How does a binder hold a surface where exposed charges sit among nonpolar side chains? This site on YagU, a bacterial membrane protein involved in acid resistance, mixes acids and bases with proline, valine and tyrosine across helices and loops. Covering nonpolar groups is generally favorable, but polar groups stripped of water need new partners.

The target sequence: MPSLLLGSLLSGVAVSVATTATLAGMALVEGKRAIQPLNATSHWYHGDPAGHVRRFDAGHTVLGFATHLAASVFWASIFQAMRKIAPRRAPLIDAAGLTAVAAVVDYGVVPERLTPGWEKALSPRAIAVAYAAMAVTLLVTCPRRKER

The starting binder, a nanobody: QVQLQESGGGLVQPGGSLRLSCAASGFPFSFYNMYWVRQAPEKGLEWVSTIDTGGTATYYKDSVKGRFTVSRDNAKNTLYLQMNSLKPEDAAQYYCAKRDYFGFPFGPYTPYGLYRGQGTQVTVSS

In silico complex, binder last:
Amino acid sequence: MPSLLLGSLLSGVAVSVATTATLAGMALVEGKRAIQPLNATSHWYHGDPAGHVRRFDAGHTVLGFATHLAASVFWASIFQAMRKIAPRRAPLIDAAGLTAVAAVVDYGVVPERLTPGWEKALSPRAIAVAYAAMAVTLLVTCPRRKER
Amino acid sequence: QVQLQESGGGLVQPGGSLRLSCAASGFPFSFYNMYWVRQAPEKGLEWVSTIDTGGTATYYKDSVKGRFTVSRDNAKNTLYLQMNSLKPEDAAQYYCAKRDYFGFPFGPYTPYGLYRGQGTQVTVSS
């Protein structure tokens, strides 16, 4: 009954955590603070300077994480619905395809104000790695159907 | 295809003024923050100014604050840089730029992932 809702929340939280960890790691690799990508995700409200906030700041960090979590649950819910509608299609195709759509929407369709904001702190390479982490996490949280 | 075409450069005396323009096409201009960057001879690219999508938030390099004003006209797909009280150190090739990831790094990109135009030369001398 609520398995779609629960699956979406669990997968969405997993995506949010995995991508946040990936973005934090890439920030450190690029000489930035680990918290900067989360703060950058608040840029839709705080503007471009959000990407330069180098410390925990509830107005930036909590808002950035809440925004990121909501987006992650949104995409994960679409993935879970795709798996419910077409369970025989290879999960890798659905995970990769949905992630590609998410990347195109986030960085090719929406106004720059509504991007995830990671470009305010990180290189394009780091952003690509974050989407790879999303695809992998969607795949490993894929609902199991009657395997036997 | 993304196109950015700068114009309005020229030769001015110290203390003079210039207004640069950047005509944009091939993308939804109002969706993107716009940037001015410059490059002096034998120097790296230097960020000058940023303006948000709506034109209300503007940001400047400290050395140009109070002298330069960035603006945009989303109806005309045009970005402007009003440069007043020009100094010899402002002499450079000036580029307008926007973020673009789908062609990076092939083409006229800065190292920061900004797609730029061909530029317009600003020369300041007496």

Every structure and outcome here is a computed prediction, and none comes from an experiment. Numbering is sequential along each chain, not by an antibody scheme. Each trial mutates the current lead, the best binder design so far.

## Trial 1: CDR3

With Tyr101 to Pro, predicted binding drops. The tyrosine lies against target Tyr107, Glu119 and Pro124, while the proline variant finds no reliable pose, perhaps because nothing replaces that packing.

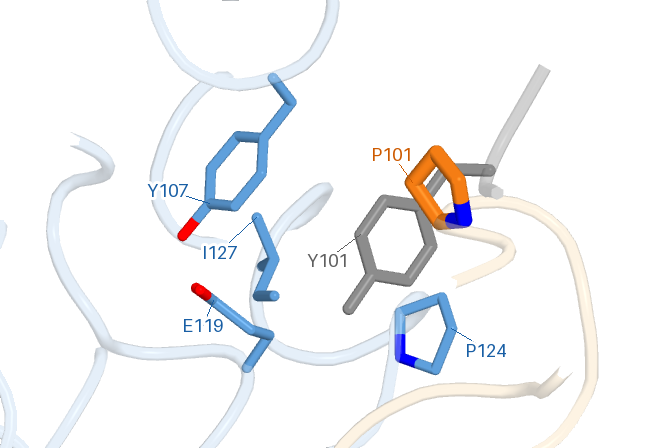
Tyr101 to Pro, overlaid on the earlier pose (old side chain gray, new orange), with target Tyr107, Glu119 and Pro124 in blue. Dashes in these pictures mark polar contacts in a single prediction; the description keeps to bonds found in a majority of the models.

## Trial 2: CDR1 and CDR3

Combining Pro28 to Ile, Tyr101 to Pro, Phe104 to Trp and Pro105 to Met gives a variant expected to bind far more readily. It becomes the current lead.

The pose shifts. Pro101 meets target Gly108, and Trp104 extends beyond target Pro124 to Tyr107, Glu119 and Ile127, plausibly taking over the lost tyrosine's role. Met105 grazes the target, and Ile28 makes no steady contact. Binder Phe31 gains target Arg113 and Leu114, while binder Tyr59 and Arg99 lose contacts. No single mutation can take the credit.

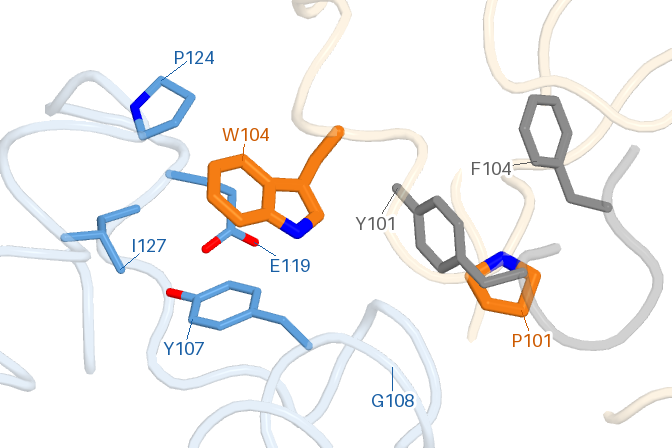
Tyr101 to Pro and Phe104 to Trp near target Tyr107, Gly108 and Pro124, with the old binder overlaid on the new pose.

## Trial 3: all three loops

With Phe31 to Asn, Asn33 to Ser, Thr53 to Val and Phe102 to Trp, the modelled grip loosens sharply. The original residues all touch the target, at Asp48 or between Val104 and Leu114. No dependable pose remains to show which change matters.

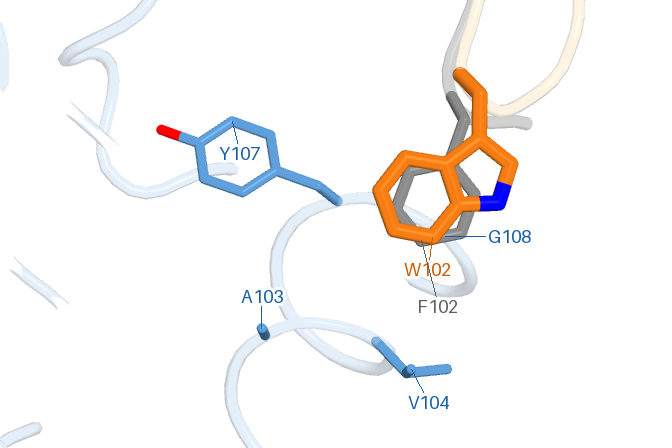
Phe102 to Trp beside target Val104, Tyr107 and Gly108.

## Trial 4: CDR1

Asn33 to Lys brings a predicted affinity loss. A salt bridge replaces the hydrogen bond to target Asp48, and binder Arg99 regains one with target Glu112. However, the lysine also approaches target Lys120, and repulsion may outweigh both gains.

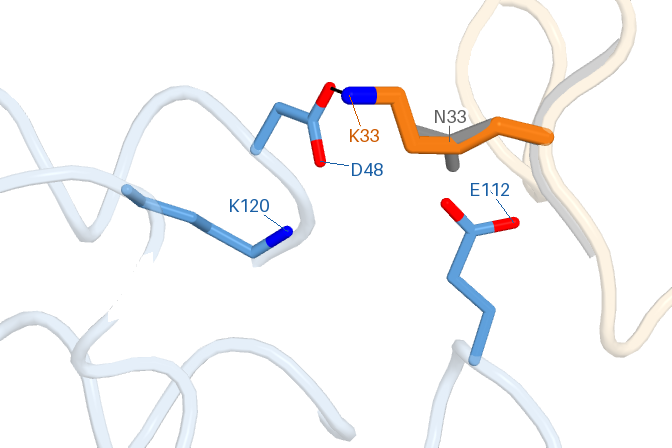
Asn33 to Lys among target Asp48, Glu112 and Lys120.

## Trial 5: CDR3

Asp100 to Leu is predicted to make a better binder, and it joins the current lead. Neither residue steadily touches the target, so contacts do not explain the gain.

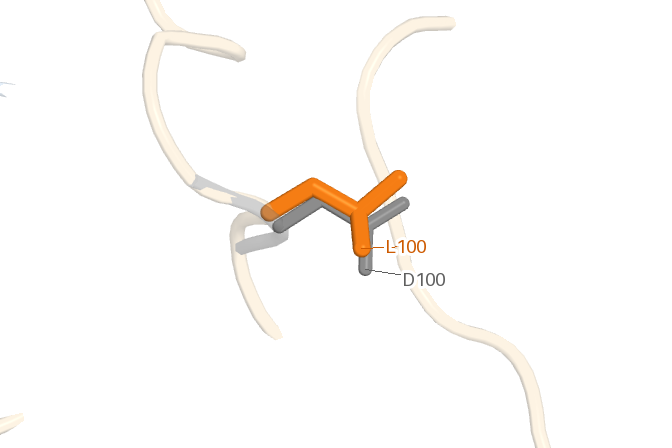
Asp100 to Leu, with no target residue close enough to draw.

## Trial 6: CDR3

After Phe102 to Lys, computed affinity is greatly diminished. Phenylalanine rests on target Val104, Tyr107 and Gly108, with a backbone hydrogen bond to Tyr107. The variant has no reliable pose, suggesting that a charge suits this nonpolar patch poorly.

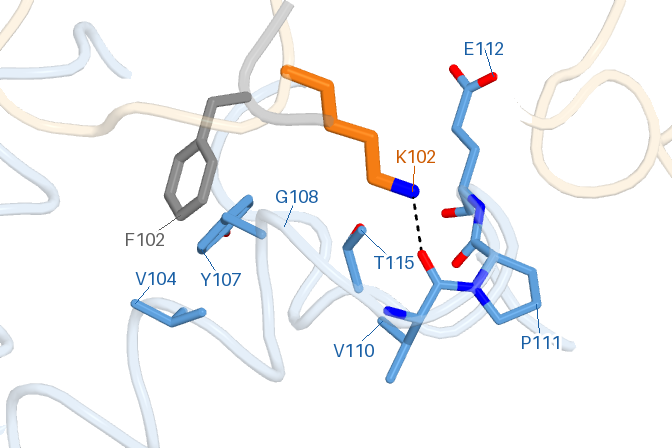
Phe102 to Lys near target Val104, Tyr107 and Gly108.

## Trial 7: CDR1 and CDR3

With Phe31 to Tyr, Trp104 to Leu and Met105 to Gly, predicted binding falls steeply. No clear pose emerges. Packing around target Pro111 and Pro124 may suffer, but the effects cannot be separated.

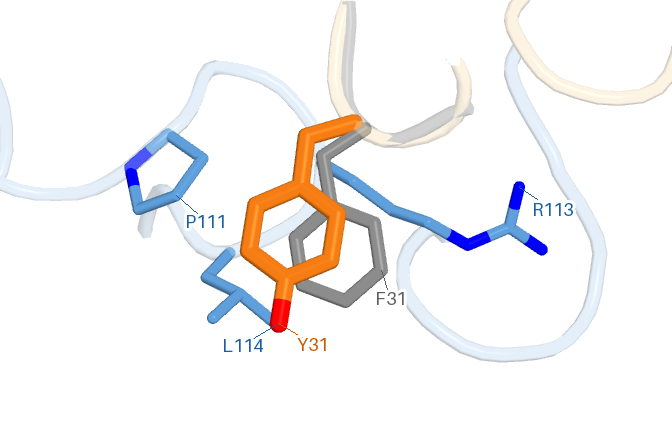
Phe31 to Tyr, overlaid on the earlier pose, beside target Pro111, Arg113 and Leu114.

## Trial 8: CDR3

The Arg99 to Gly variant is expected to bind far less readily. The arginine only brushes target Glu112 in the current lead, too little to explain why the variant lacks a reliable pose. Glycine may make the loop too flexible.

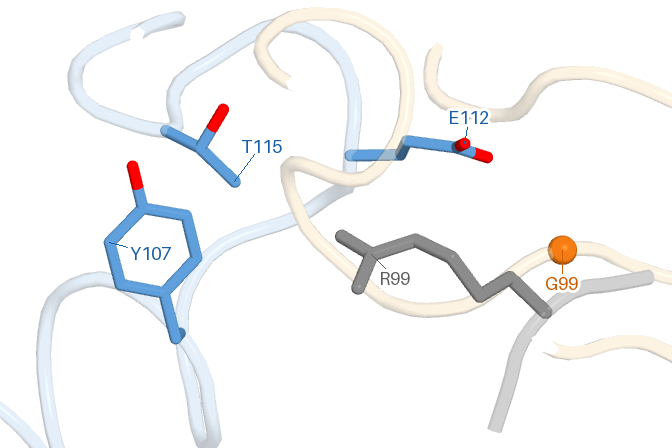
Arg99 to Gly, overlaid on the earlier pose, near target Tyr107, Glu112 and Thr115.

## Trial 9: CDR2

Ala57 to Leu greatly loosens the modelled grip. Leucine keeps alanine's contact with target Pro49 and adds Asp48, but binder Asp52 loses its hydrogen bond to that aspartate's backbone. The extra bulk probably displaces a useful interaction.

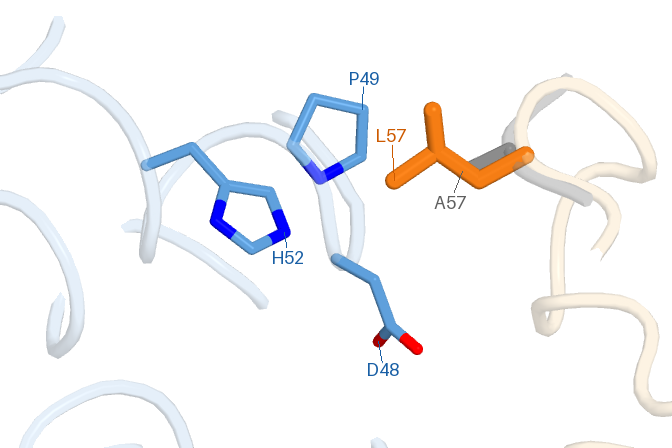
Ala57 to Leu beside target Asp48, Pro49 and His52.

## Trial 10: all three loops

Tyr32 to Trp, Asp52 to Arg and Phe102 to Thr together bring a large predicted affinity loss. The originals meet the target around Glu112, Asp48 and Tyr107, respectively. The variant cannot be placed with confidence, leaving the cause unresolved.

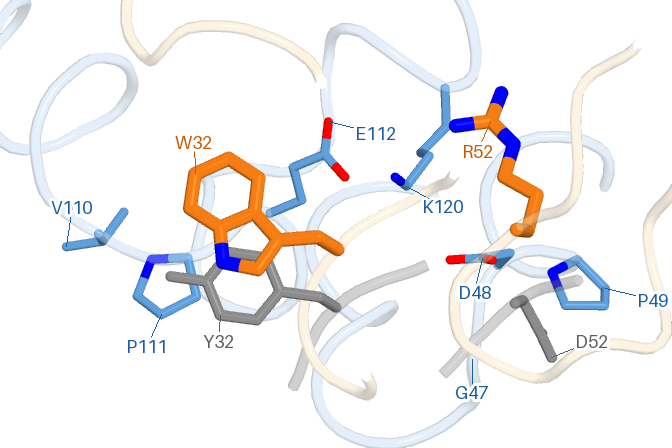
Asp52 to Arg and Tyr32 to Trp near target Asp48, Pro111 and Glu112.

## Trial 11: CDR3

Phe102 to His is predicted to make a much poorer binder. No dependable pose remains. Histidine is aromatic but smaller and more polar, so it may cover target Val104, Tyr107 and Gly108 less well.

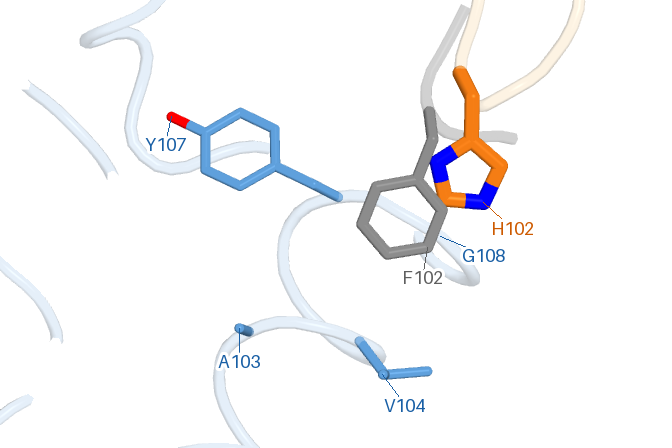
Phe102 to His beside target Val104, Tyr107 and Gly108.

## Trial 12: CDR1 and CDR3

After Tyr35 to Asn, Pro101 to Asn and Phe102 to Val, computed affinity is roughly retained, and the current lead stays. Position 35 loses its hydrogen bond to target Glu112, and Val102 makes no steady contact. Asn101 gains a hydrogen bond to the backbone of target Gly108, which may compensate.

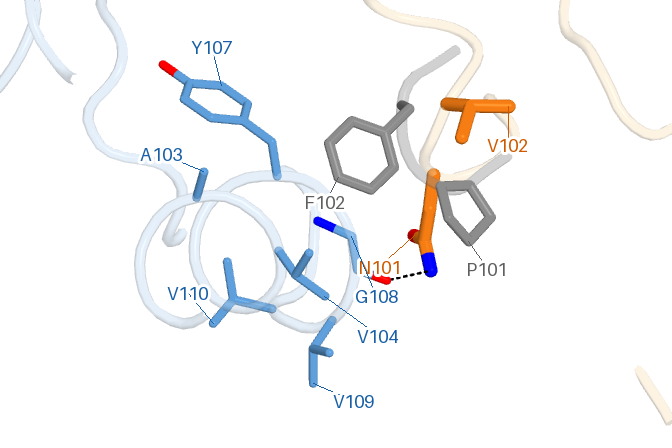
Pro101 to Asn and Phe102 to Val near target Val104, Tyr107 and Gly108.

## Trial 13: CDR1 and CDR3

With Phe31 to Gly, Trp104 to Phe and Met105 to Pro, predicted binding drops sharply. Gly31 makes backbone hydrogen bonds but lacks the ring's packing. The pose shifts, taking Phe104 from target Pro124 toward Gly108 and bringing Pro105 onto target Tyr107 and Glu112. Binder Asn33 and Tyr35 lose hydrogen bonds, and new CDR2 contacts apparently cannot compensate.

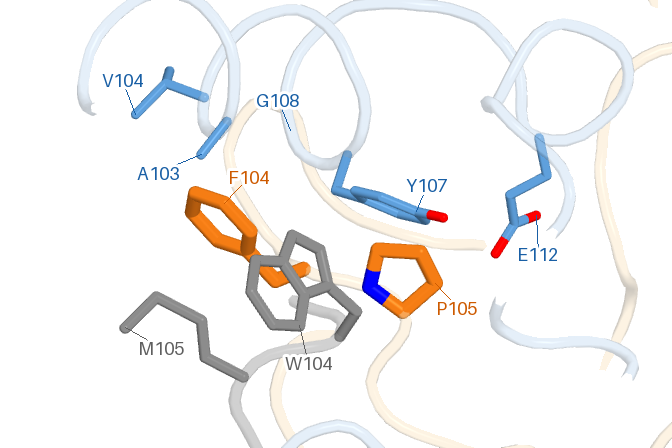
Trp104 to Phe and Met105 to Pro near target Tyr107, Gly108 and Glu112, with the old binder overlaid on the new pose.

## Trial 14: CDR1 and CDR2

A variant carrying Phe31 to Leu, Asp52 to Ile, Gly54 to Asn and Ala57 to Ser is expected to bind far less readily. Leu31 misses target Leu114, Ile52 loses the hydrogen bond to target Asp48, and Ser57 only skims target Pro49. Position 54 remains marginal. Several small losses may add up.

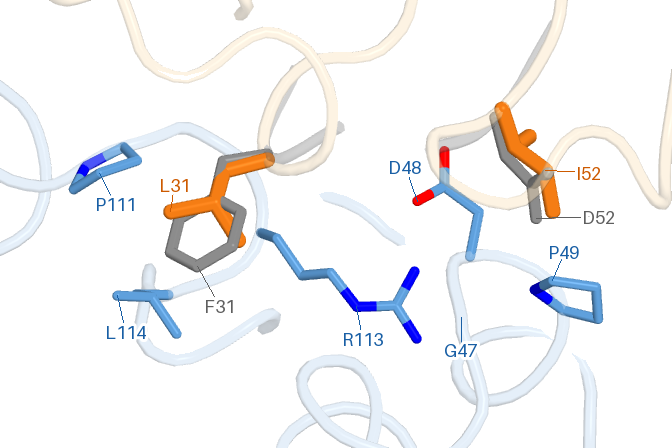
Phe31 to Leu and Asp52 to Ile near target Asp48, Pro111 and Leu114.

## Trial 15: CDR3

Phe102 to Ile greatly weakens the modelled grip. The ring's packing and the backbone bond to target Tyr107 give way to a glancing contact with target Gly108. Hydrophobicity alone seems insufficient here.

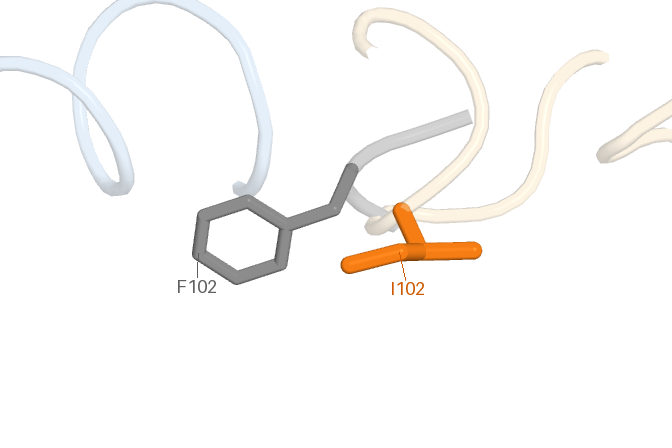
Phe102 to Ile, with the old binder overlaid on the new pose and no target residue close enough to draw.

## Trial 16: CDR1 and CDR3

Tyr35 to Asn, Trp104 to Phe and Met105 to Ile bring a predicted affinity gain, and all three enter the current lead. Phe104 keeps tryptophan's target partners, Ile105 still just grazes target Pro124, and Asn35 gives up the hydrogen bond to target Glu112. The smaller ring appears sufficient, but these contacts do not explain the gain.

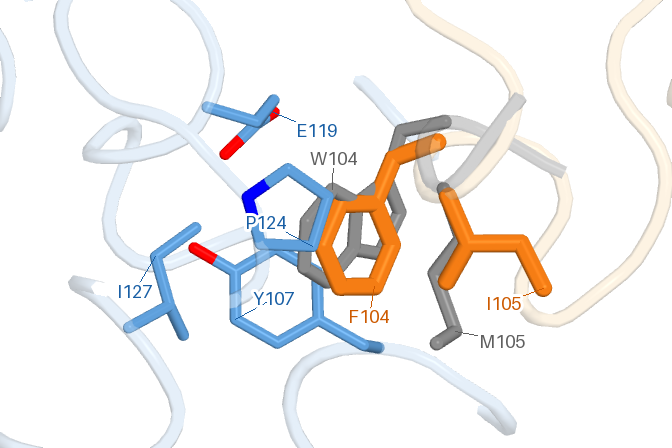
Trp104 to Phe and Met105 to Ile near target Tyr107, Glu119, Pro124 and Ile127.

## Trial 17: all three loops

Asn33 to Tyr, Asp52 to Thr, Thr53 to Tyr and Phe104 to Met are predicted to make a far poorer binder. In a shifted pose, Tyr53 gains extensive contacts, including hydrogen bonds to target His43 and Asp48. Yet Tyr33 lacks the bond to target Asp48, and Met104 leaves the ring's patch for target Gly108. New contacts need not repay those they displace.

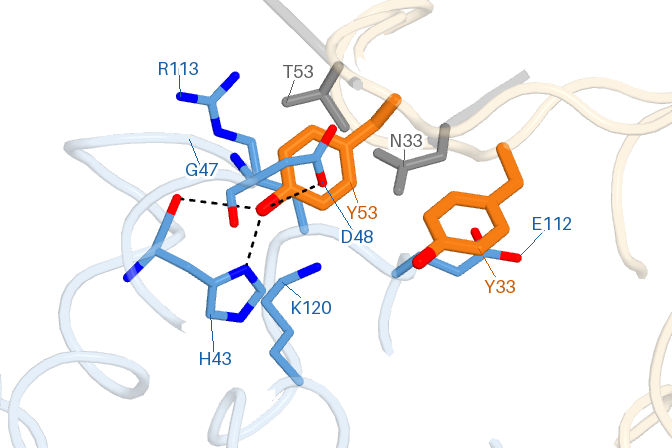
Thr53 to Tyr and Asn33 to Tyr among target His43, Asp48, Glu112 and Arg113.

## Trial 18: CDR1

After Tyr32 to Arg, computed affinity is greatly diminished. Tyrosine lies against target Pro111 and Glu112, and the variant has no reliable pose. Ring packing seems more useful here than a charge opposite to the glutamate's.

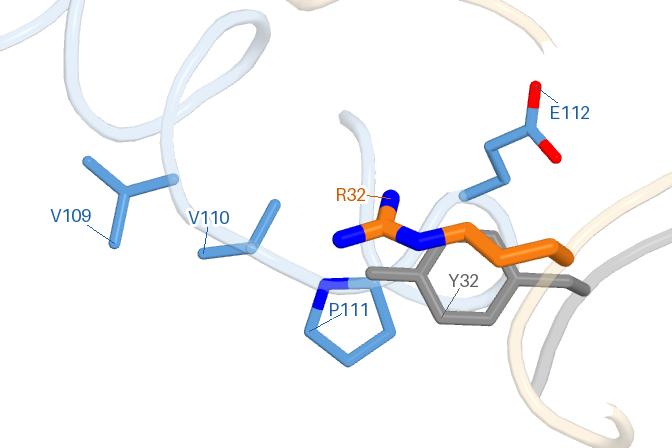
Tyr32 to Arg beside target Pro111 and Glu112.

## What the predictions favor

The best design comes from trial 16 and is predicted to bind far better than the start. It carries Pro28 to Ile, Tyr35 to Asn, Asp100 to Leu, Tyr101 to Pro and Pro105 to Ile, with Phe104 restored.

Its sequence: QVQLQESGGGLVQPGGSLRLSCAASGFIFSFYNMNWVRQAPEKGLEWVSTIDTGGTATYYKDSVKGRFTVSRDNAKNTLYLQMNSLKPEDAAQYYCAKRLPFGFIFGPYTPYGLYRGQGTQVTVSS

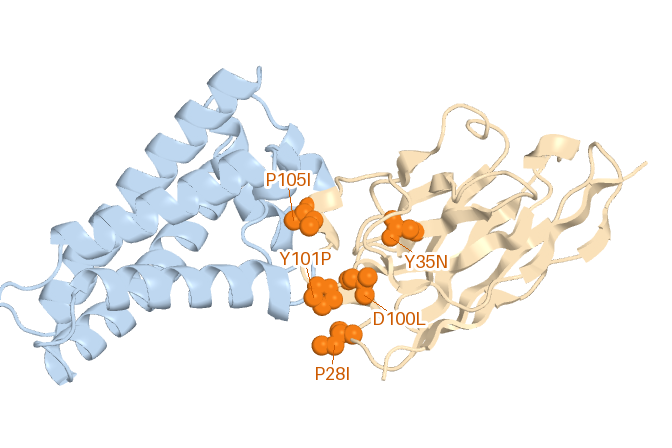
The final complex, target pale blue and binder pale orange, with side chains that differ from the start as orange spheres.

The predictions favor aromatic rings over the target's nonpolar patches. Binder Phe31 and Tyr32 cover the target loop from Pro111 to Leu114, and Phe102 covers target Val104, Tyr107 and Gly108. Phe or Trp at binder position 104 spans target Tyr107, Glu119, Pro124 and Ile127. Binder Pro101 is favored only alongside other mutations.

Around target Asp48, Glu112 and Arg113, they favor compact hydrogen-bonding residues, the binder's Asn33, Asp52 and Thr53, with a small Ala57 nearby and Arg99 pairing with target Glu112.

They disfavor positive charge at binder positions 32, 33 and 102, bulk at 57 and glycine at 99. Phe102 is best kept, since its replacement breaks even only as valine accompanied by Asn35 and Asn101.